The target was an aminomethyltransferase folate-binding domain-containing protein from Planctomycetota, possibly just one domain of the full protein. Its site lay mostly near the N-terminus, where strands offered exposed backbone and hydrophobic side chains beside loops and helices carrying polar groups. The binder was a 114-residue nanobody, numbered here sequentially along the chain rather than by an antibody scheme.

Target sequence: MVEIKLMHKSPFNVVHQKLDANFGIFDGWSLPADFGDTGAESKALSESCAVVDLCSFGRIQISGKAAKETINTLFSAENGKIRPDSWAWAKPIDYNGKTLCRIFRLNGGYTLLTQPSQTDSLCQWVQSAAEEGVSVTNVTNKTAMLGLYGPKAFDSMRGVLPFDIDHLDTGDVEKISFMMLSFTLLRGSWLDTEGLELICPAAAGPLAAGAVAKYRHKHNITPAGMDSLRRAIQQHHE

Starting nanobody: QVQLVETGGGLVQPGGSLRLSCTASGFTSKNSVATWYRQAPGKQRELVAVISDRTGYINYTDSVRGRFTISRDNTKNMVYLQMNSLKPEDTAVYYCNVNFPDSWGQGTQVTVSS

The predicted pose of the binder on its target:
């Protein structure tokens, strides 16, 4: 039996090309490896504000009457159970292999956030263990995800967004409606630095990325590629 | 604005060869990821070959490995697919694509038949 490889392409890639990205292949995704200066990009992630494409990181929705019980049985969340409208680091229980996962809870449903290489295996594992009536859906390709990371990321994004974010504390998750579009906003990151993350429908991705690109110079936002992002994640989770 | 034009298709006997070309305008192929896909009648579009300029990465679907060769010429802004030892199951419309999820040309028809 021959497996056919699929090449995923981020909805942000049109904007990345306008920013002169050097594209590479990461876990079956065509994404920016860098934007011309990996040193400056890494420095922005640690010391100021970098914008990163998170589309290749998995997003698996888990919903239904027994979703809470399924999550609590399968995952050990940092600091106990996941509170409403929040995200937490989570470790799958009795899963074979080293993992790095986050779970957020919003509007009675759960979303598992995965490393790109682990999305399919974790999705299958949750599906196999889910109770009847629990829906487990991989929405990675139906959504787009963008992150602003670094100690100045929250302040930089305040200047770009058309809505107020001052009420968000670290760990908060919120659904925002703007111009008939639904966005999910998370205060956090895959790193040990300040971060703000945005999830939207894939079709709205170019609009979200375009807004950041329009204002990035005024707010000192540096686009960073997968080479710098992957190194930073590895360093944080050694 | 990116525009893609595929050429080089045609009717060929089993065992024959064809060379497909992809011309892209509105961007340079340097530092890009280029792909060839194909779609046979009644089937889903499938990945055939991929090339990344940055790392020199090249890969193929198993059914064409050893028979097809993807290449590029950055001075001409061209991507190629050399197709040797063609089989009837290679019959399809062939499409090139670069970096963008909705950047498709008209494709070029390849028909392998006696």
């Amino acid at each position: 039996m021959v497996e056919i490889k699929l090449m995923h392409k981020s909805p942000f890639n049109v904007v990345h090309q306008k920013l002169d990205a050097n594209f590479g292949i990461f876990d079956g995704w065509s994404l920016p490896a860098d934007f011309g200066d990996t040193g400056a990009e890494s420095k922005a992630l640690s010391e100021s504000c970098a914008v990163v494409d998170l589309c290749s990181f998995g997003r698996i929705q888990i919903s239904g009457k027994a979703a809470k019980e399924t999550i609590n049985t399968l995952f050990s969340a940092e600091n106990g159970k996941i509170r409403p409208d929040s995200w937490a680091w989570a470790k799958p229980i009795d899963y074979n292999g080293k993992t790095l996962c986050r779970i957020f809870r919003l509007n009675g449903g759960y979303t598992l956030l995965t490393q790109p290489s682990q999305t399919d295996s974790l999705c299958q594992w949750v599906q196999s263990a889910a109770e009847e009536g629990v829906s487990v859906t991989n929405v990675t390709n139906k959504t787009a995800m963008l992150g602003l990371y670094g100690p100045k990321a929250f302040d930089s994004m305040r200047g770009v967004l058309p809505f107020d974010i001052d009420h968000l504390d670290t760990g908060d998750v919120e659904k925002i409606s703007f111009m008939m579009l639904s966005f999910t906003l998370l205060r956090g990151s895959w790193l040990d630095t300040e971060g703000l993350e945005l999830i939207c429908p894939a079709a709205a991705g170019p609009l979200a990325a375009g807004a950041v690109a329009k204002y990035r110079h005024k707010h000192n936002i540096t686009p960073a590629g997968m080479d710098s992002l992957r190194r930073a994640i590895q360093q944080h989770h050694e | 604005q990116v525009q893609l034009v595929e050429t080089g298709g045609g009717l060929v006997q089993p065992g024959g060869s064809l060379r497909l070309s992809c011309t892209a305008s509105g961007f340079t192929s340097k530092n890009s990821v280029a792909t060839w896909y194909r779609q046979a009648p009644g089937k889903q579009r499938e990945l055939v070959a991929v090339i990344s300029d940055r790392t020199g990465y090249i890969n193929y679907t198993d059914s064409v490995r050893g028979r097809f060769t993807i290449s590029r010429d950055n001075t001409k802004n061209m991507v190629y697919l050399q197709m040797n030892s063609l089989k009837p199951e290679d019959t399809a419309v062939y499409y090139c694509n670069v970096n963008f999820p909705d950047s498709w040309g008209q494709g070029t028809q390849v028909t392998v038949s006696s």

All structures and all shifts in binding were computed, and none was checked by measurement. Each mutant was built on and compared with the template, meaning the top-ranked design at that point. Changes always refer to the nanobody.

S52N changed a CDR2 serine that rested against the target's I25. It ranked worse and was dropped. The mutant could not be placed reliably on the target, so any explanation is tentative, but the amide may have been a poor match for the neighbouring strand.

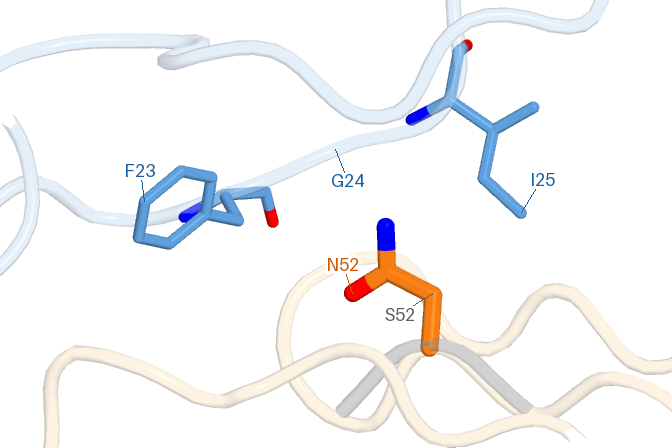
S52N near target F23, G24 and I25, with the old side chain in gray, the new one in orange and target residues in blue. Only one of the repeated predictions is pictured each time, with dashes for its possible hydrogen bonds; some don't hold up in repeat predictions, and the text doesn't count them.

R54H/N97Y changed two polar contacts together. In CDR2, R54 had touched target A33 and formed a salt bridge with target D227, while N97 in CDR3 had hydrogen-bonded to target K9. The pair gave a predicted loss and no dependable binding geometry. Histidine, shorter and mostly neutral, would struggle to keep that salt bridge, but neither change could be blamed individually.

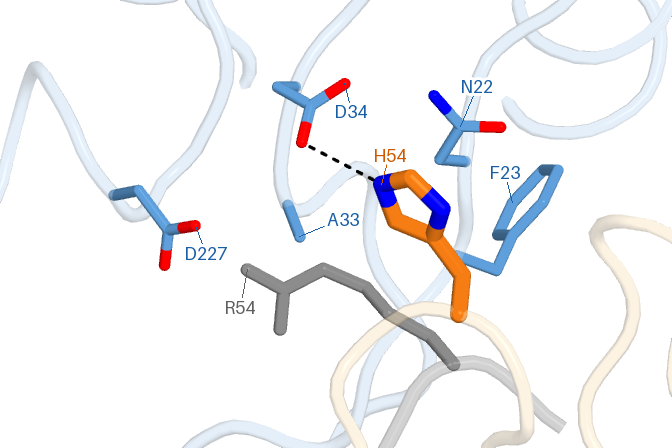
R54H with target N22, F23, A33, D34 and D227.

S52D put an acid in place of the serine beside target I25. This ranked better and became the template. D52 lay against target G24 and I25 and hydrogen-bonded to the I25 backbone. The nanobody also resettled, with its S32 bonding to the target's F23 backbone while its F27 and N31 left target Q17 and N22. Since the similarly sized asparagine had ranked worse, the carboxylate's strength as an acceptor for a backbone NH probably mattered more than added length.

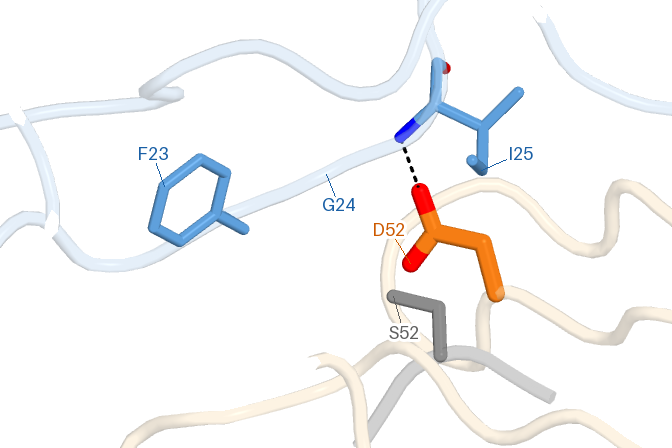
S52D beside target F23, G24 and I25.

S32D replaced the CDR1 serine now bonded to the target's F23 backbone. The predicted loss was large, and the complex had no trustworthy arrangement. A charge pressed against this part of the strand may have shed water without finding a suitable partner.

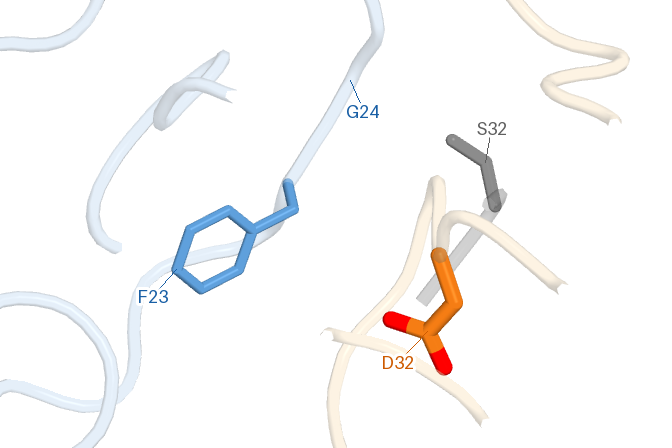
S32D next to target F23 and G24.

N59D altered a CDR2 asparagine that leaned on target L6. The mutant ranked worse. D59 only grazed target I4, and as the nanobody moved, its framework L47 lost contact with target L6 and its Y57 lost a hydrogen bond to that residue's backbone. A charged group probably suited this hydrophobic stretch less than a neutral amide did.

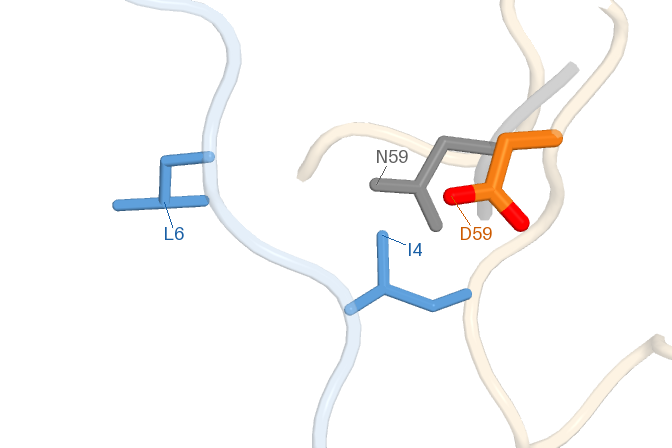
N59D with target I4 and L6.

N59T tried a short, branched side chain at the same contact with target L6. It ranked far worse, with no credible placement. Charge therefore could not be the whole story at position 59, and both results suggested that asparagine's particular shape and hydrogen-bonding pattern mattered.

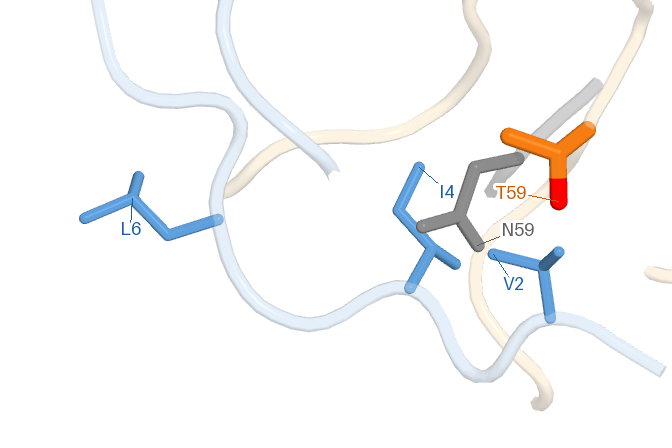
N59T near target V2, I4 and L6.

Y57G removed a CDR2 tyrosine that both touched target I25 and bonded to the target's L6 backbone. A large predicted loss followed, and the binding mode became uncertain. The tyrosine had linked two segments of the target, which glycine could not do, and the extra flexibility may also have loosened CDR2.

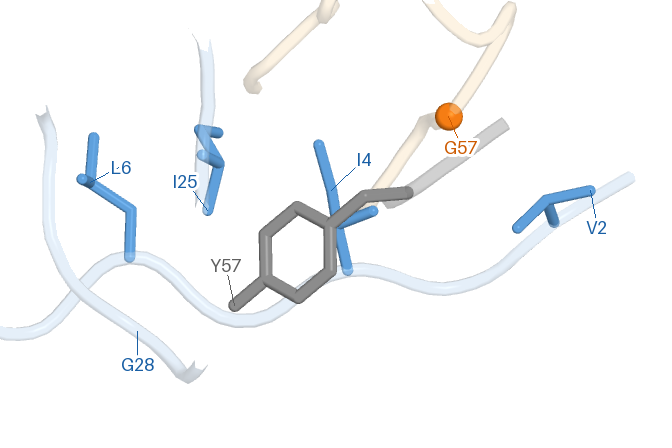
Y57G with target V2, I4, L6, I25 and G28.

P101R exchanged a CDR3 proline that made only glancing contact with target K9 and Q17. The result was a predicted gain, and the change was carried forward. R101 itself merely brushed target D20. Elsewhere, the nanobody's N31 bonded to target N22, its N59 bonded to the L6 backbone and its R54 met F26, although its S32 and N99 each lost a hydrogen bond. Freeing the loop from proline, or bringing a positive charge near the target's aspartate, might have helped, but the contacts did not settle it.

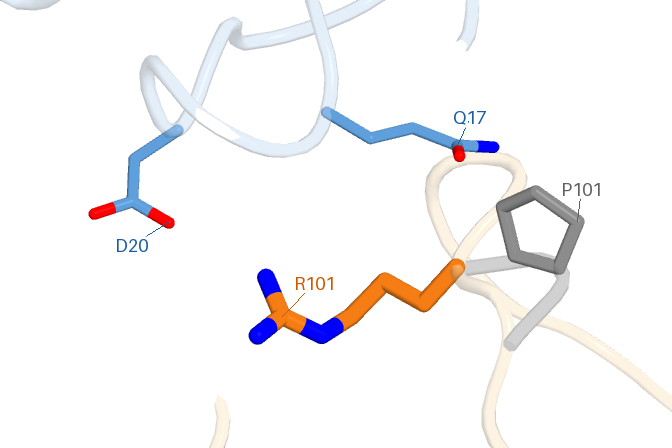
P101R near target Q17 and D20.

A34M enlarged a CDR1 alanine that had no consistent contact with the target. It ranked far worse. The methionine had none either, yet the nanobody's N31, R54 and N59 lost contacts with target N22, F26 and L6, respectively. New interactions, including a salt bridge from its R54 to target D34, did not compensate. This position usually points into the nanobody core, so the extra bulk may have displaced the binding loops.

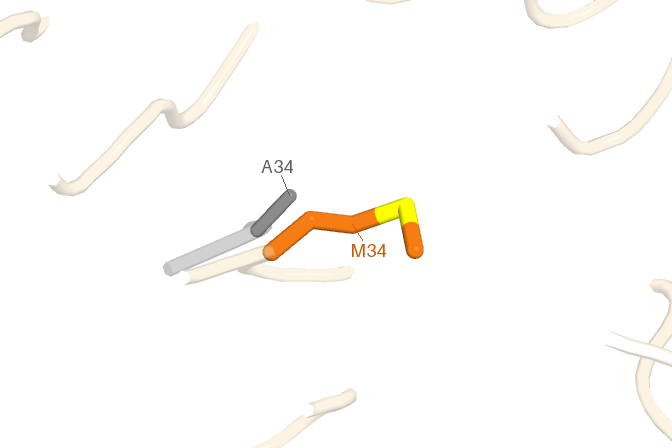
A34M, with no target residue close enough to be drawn.

N31H swapped the CDR1 asparagine that hydrogen-bonded to target N22. The ranking was essentially unchanged, and the template stayed as it was. Histidine made the same bond, so either polar side chain apparently served.

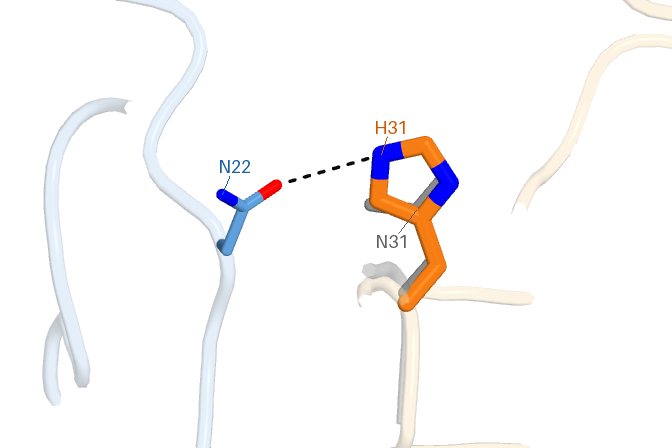
N31H beside target N22.

Y57V put a small hydrophobic residue in place of the tyrosine spanning target I25 and the L6 backbone. This was a predicted loss. Valine made no lasting contact, and the nanobody moved, giving up its V50 contact with target I25 and the hydrogen bonds from its N31 and N59. Together with the glycine result, this suggested that the position needed tyrosine's reach and perhaps its hydroxyl.

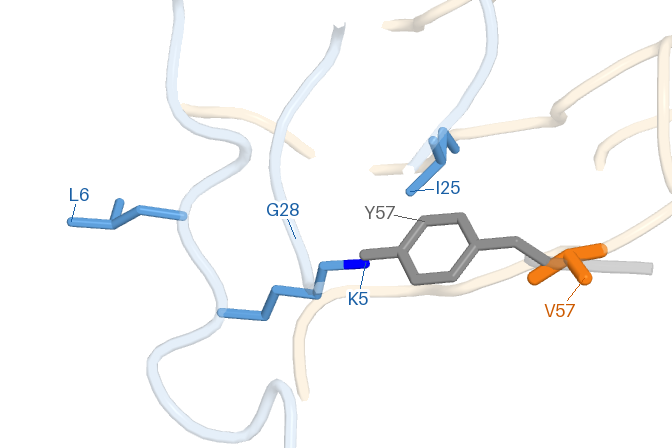
Y57V with target K5, L6, I25 and G28.

R54F replaced the arginine that lay against target F26 and paired with target D227. The mutant ranked far worse and could not be docked with any certainty. A ring might suit an aromatic neighbour, but it could not form the salt bridge. That likely explained the result, and it was consistent with the earlier pair containing R54H.

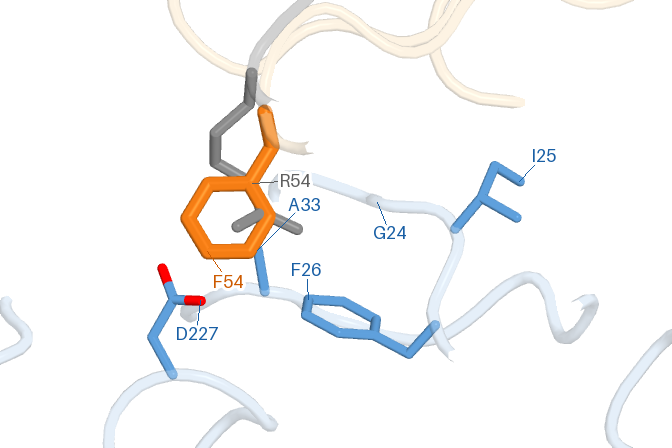
R54F with target G24, I25, F26, A33 and D227.

F100Y added a hydroxyl to the CDR3 ring nestled among target M7, F23, I25 and S30, at a position that also made a backbone hydrogen bond to target Q17. It ranked worse. Tyrosine kept all those contacts, while the nanobody's N31 lost its bond to target N22 and its S32 regained one to the F23 backbone. The contacts offered no clear cause, though the pocket may have been tight for the longer side chain.

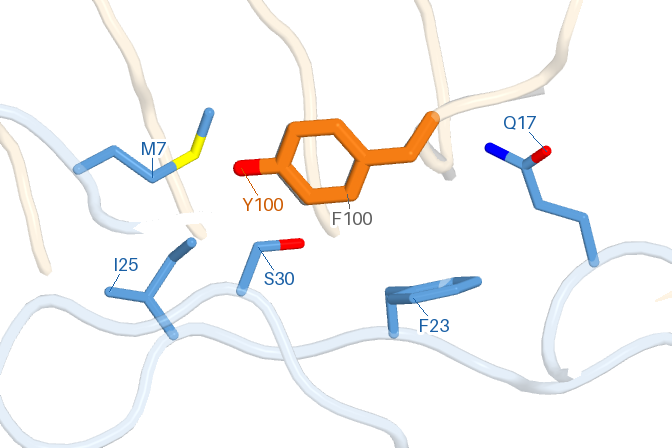
F100Y among target M7, Q17, F23, I25 and S30.

N31H/F100Q changed both the asparagine bonded to target N22 and the phenylalanine in that pocket. The combination gave a predicted gain and became the template. Q100 kept the contacts with target M7, F23, S30 and Q17 but not I25. H31 had no persistent partner, while the nanobody's S29 took over bonding to target N22 and its S32 bonded to the F23 backbone. Because N31H alone had been neutral, glutamine was the likelier contributor, perhaps because a slim, flexible side chain fitted the partly polar pocket. F100Q was never tried alone, so the two may have cooperated.

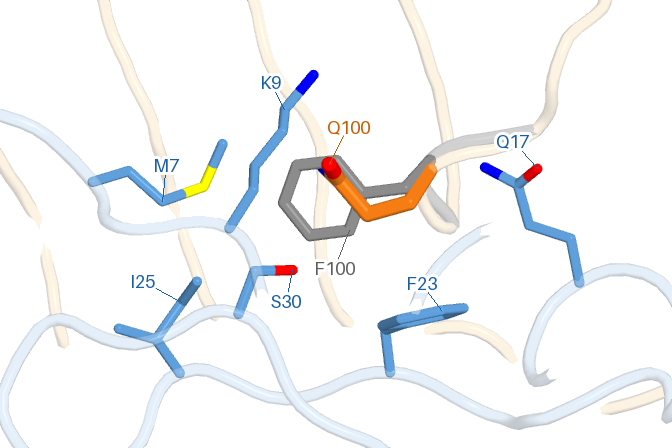
F100Q among target M7, K9, Q17, F23, I25 and S30.

S32V removed the CDR1 hydroxyl at the position bonded to the target's F23 backbone. It ranked better and was kept. Valine only skimmed target F23, but the loop made new hydrogen bonds, from T28 to target D20, S29 to the A21 backbone and the K30 backbone to N22. The nanobody's S29 gave up its previous bond, and its Y57 and N99 each lost one too. Valine favors an extended backbone and may have aligned CDR1 along the target. Serine's bond was evidently dispensable, so the earlier S32D loss more likely came from its charge.

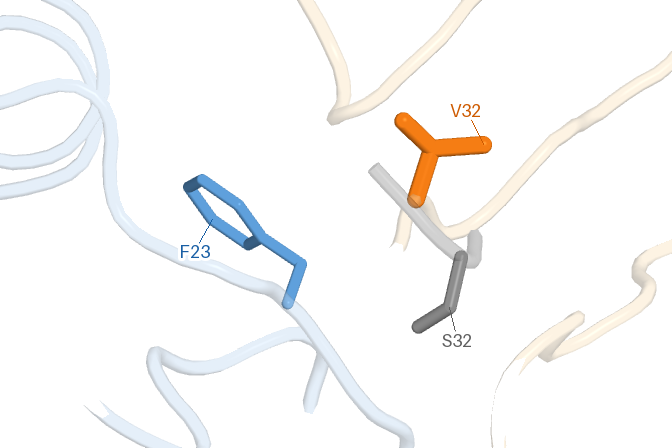
S32V beside target F23.

Q100Y replaced a glutamine that by then touched target M7 and K9, hydrogen-bonded to target S30 and made a backbone bond to K9. The predicted loss was large. Tyrosine still touched both M7 and K9, but the S30 bond vanished, the backbone bond moved to target N13, and the nanobody's T35 lost target M7. As with F100Y, the long, rigid side chain may have fitted poorly, here at the cost of a polar contact as well.

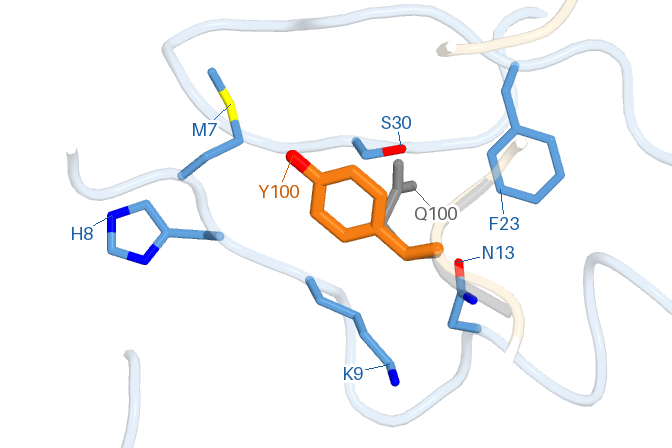
Q100Y with target M7, H8, K9, N13, F23 and S30.

The best design overall carried N31H/S32V/S52D/F100Q/P101R. It ranked far better than the start, and its interface was predicted with confidence.

Final nanobody: QVQLVETGGGLVQPGGSLRLSCTASGFTSKHVVATWYRQAPGKQRELVAVIDDRTGYINYTDSVRGRFTISRDNTKNMVYLQMNSLKPEDTAVYYCNVNQRDSWGQGTQVTVSS

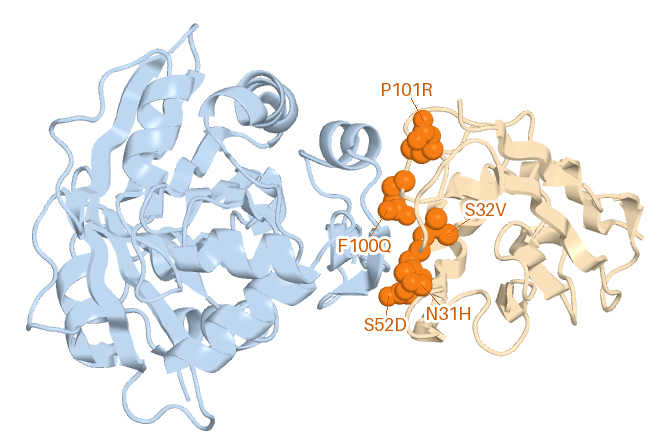
The final complex, with the target in pale blue, the nanobody in pale orange and the changed side chains as orange spheres.

The predictions favor a binder that follows the target's D20 to I25 segment with hydrogen bonds, many involving backbone. In the final model, nanobody residues 28 to 31 did this, with V32 alongside, V33 covering target F23 to I25, and D52 bonding to the I25 backbone. In CDR2, the preferred residues were arginine at 54 for target D227, tyrosine at 57 against target I25, and asparagine at 59 against target L6. In CDR3, they were a flexible, polar glutamine at 100 reaching target S30 and arginine at 101, which ended up bonded to target Q17, while the unchanged D102 paired with target K9. The changes to avoid, by these predictions, were an acid at 32, bulk at 34, asparagine at 52, losing the charge at 54, small residues at 57, aspartate or threonine at 59, and tyrosine at 100.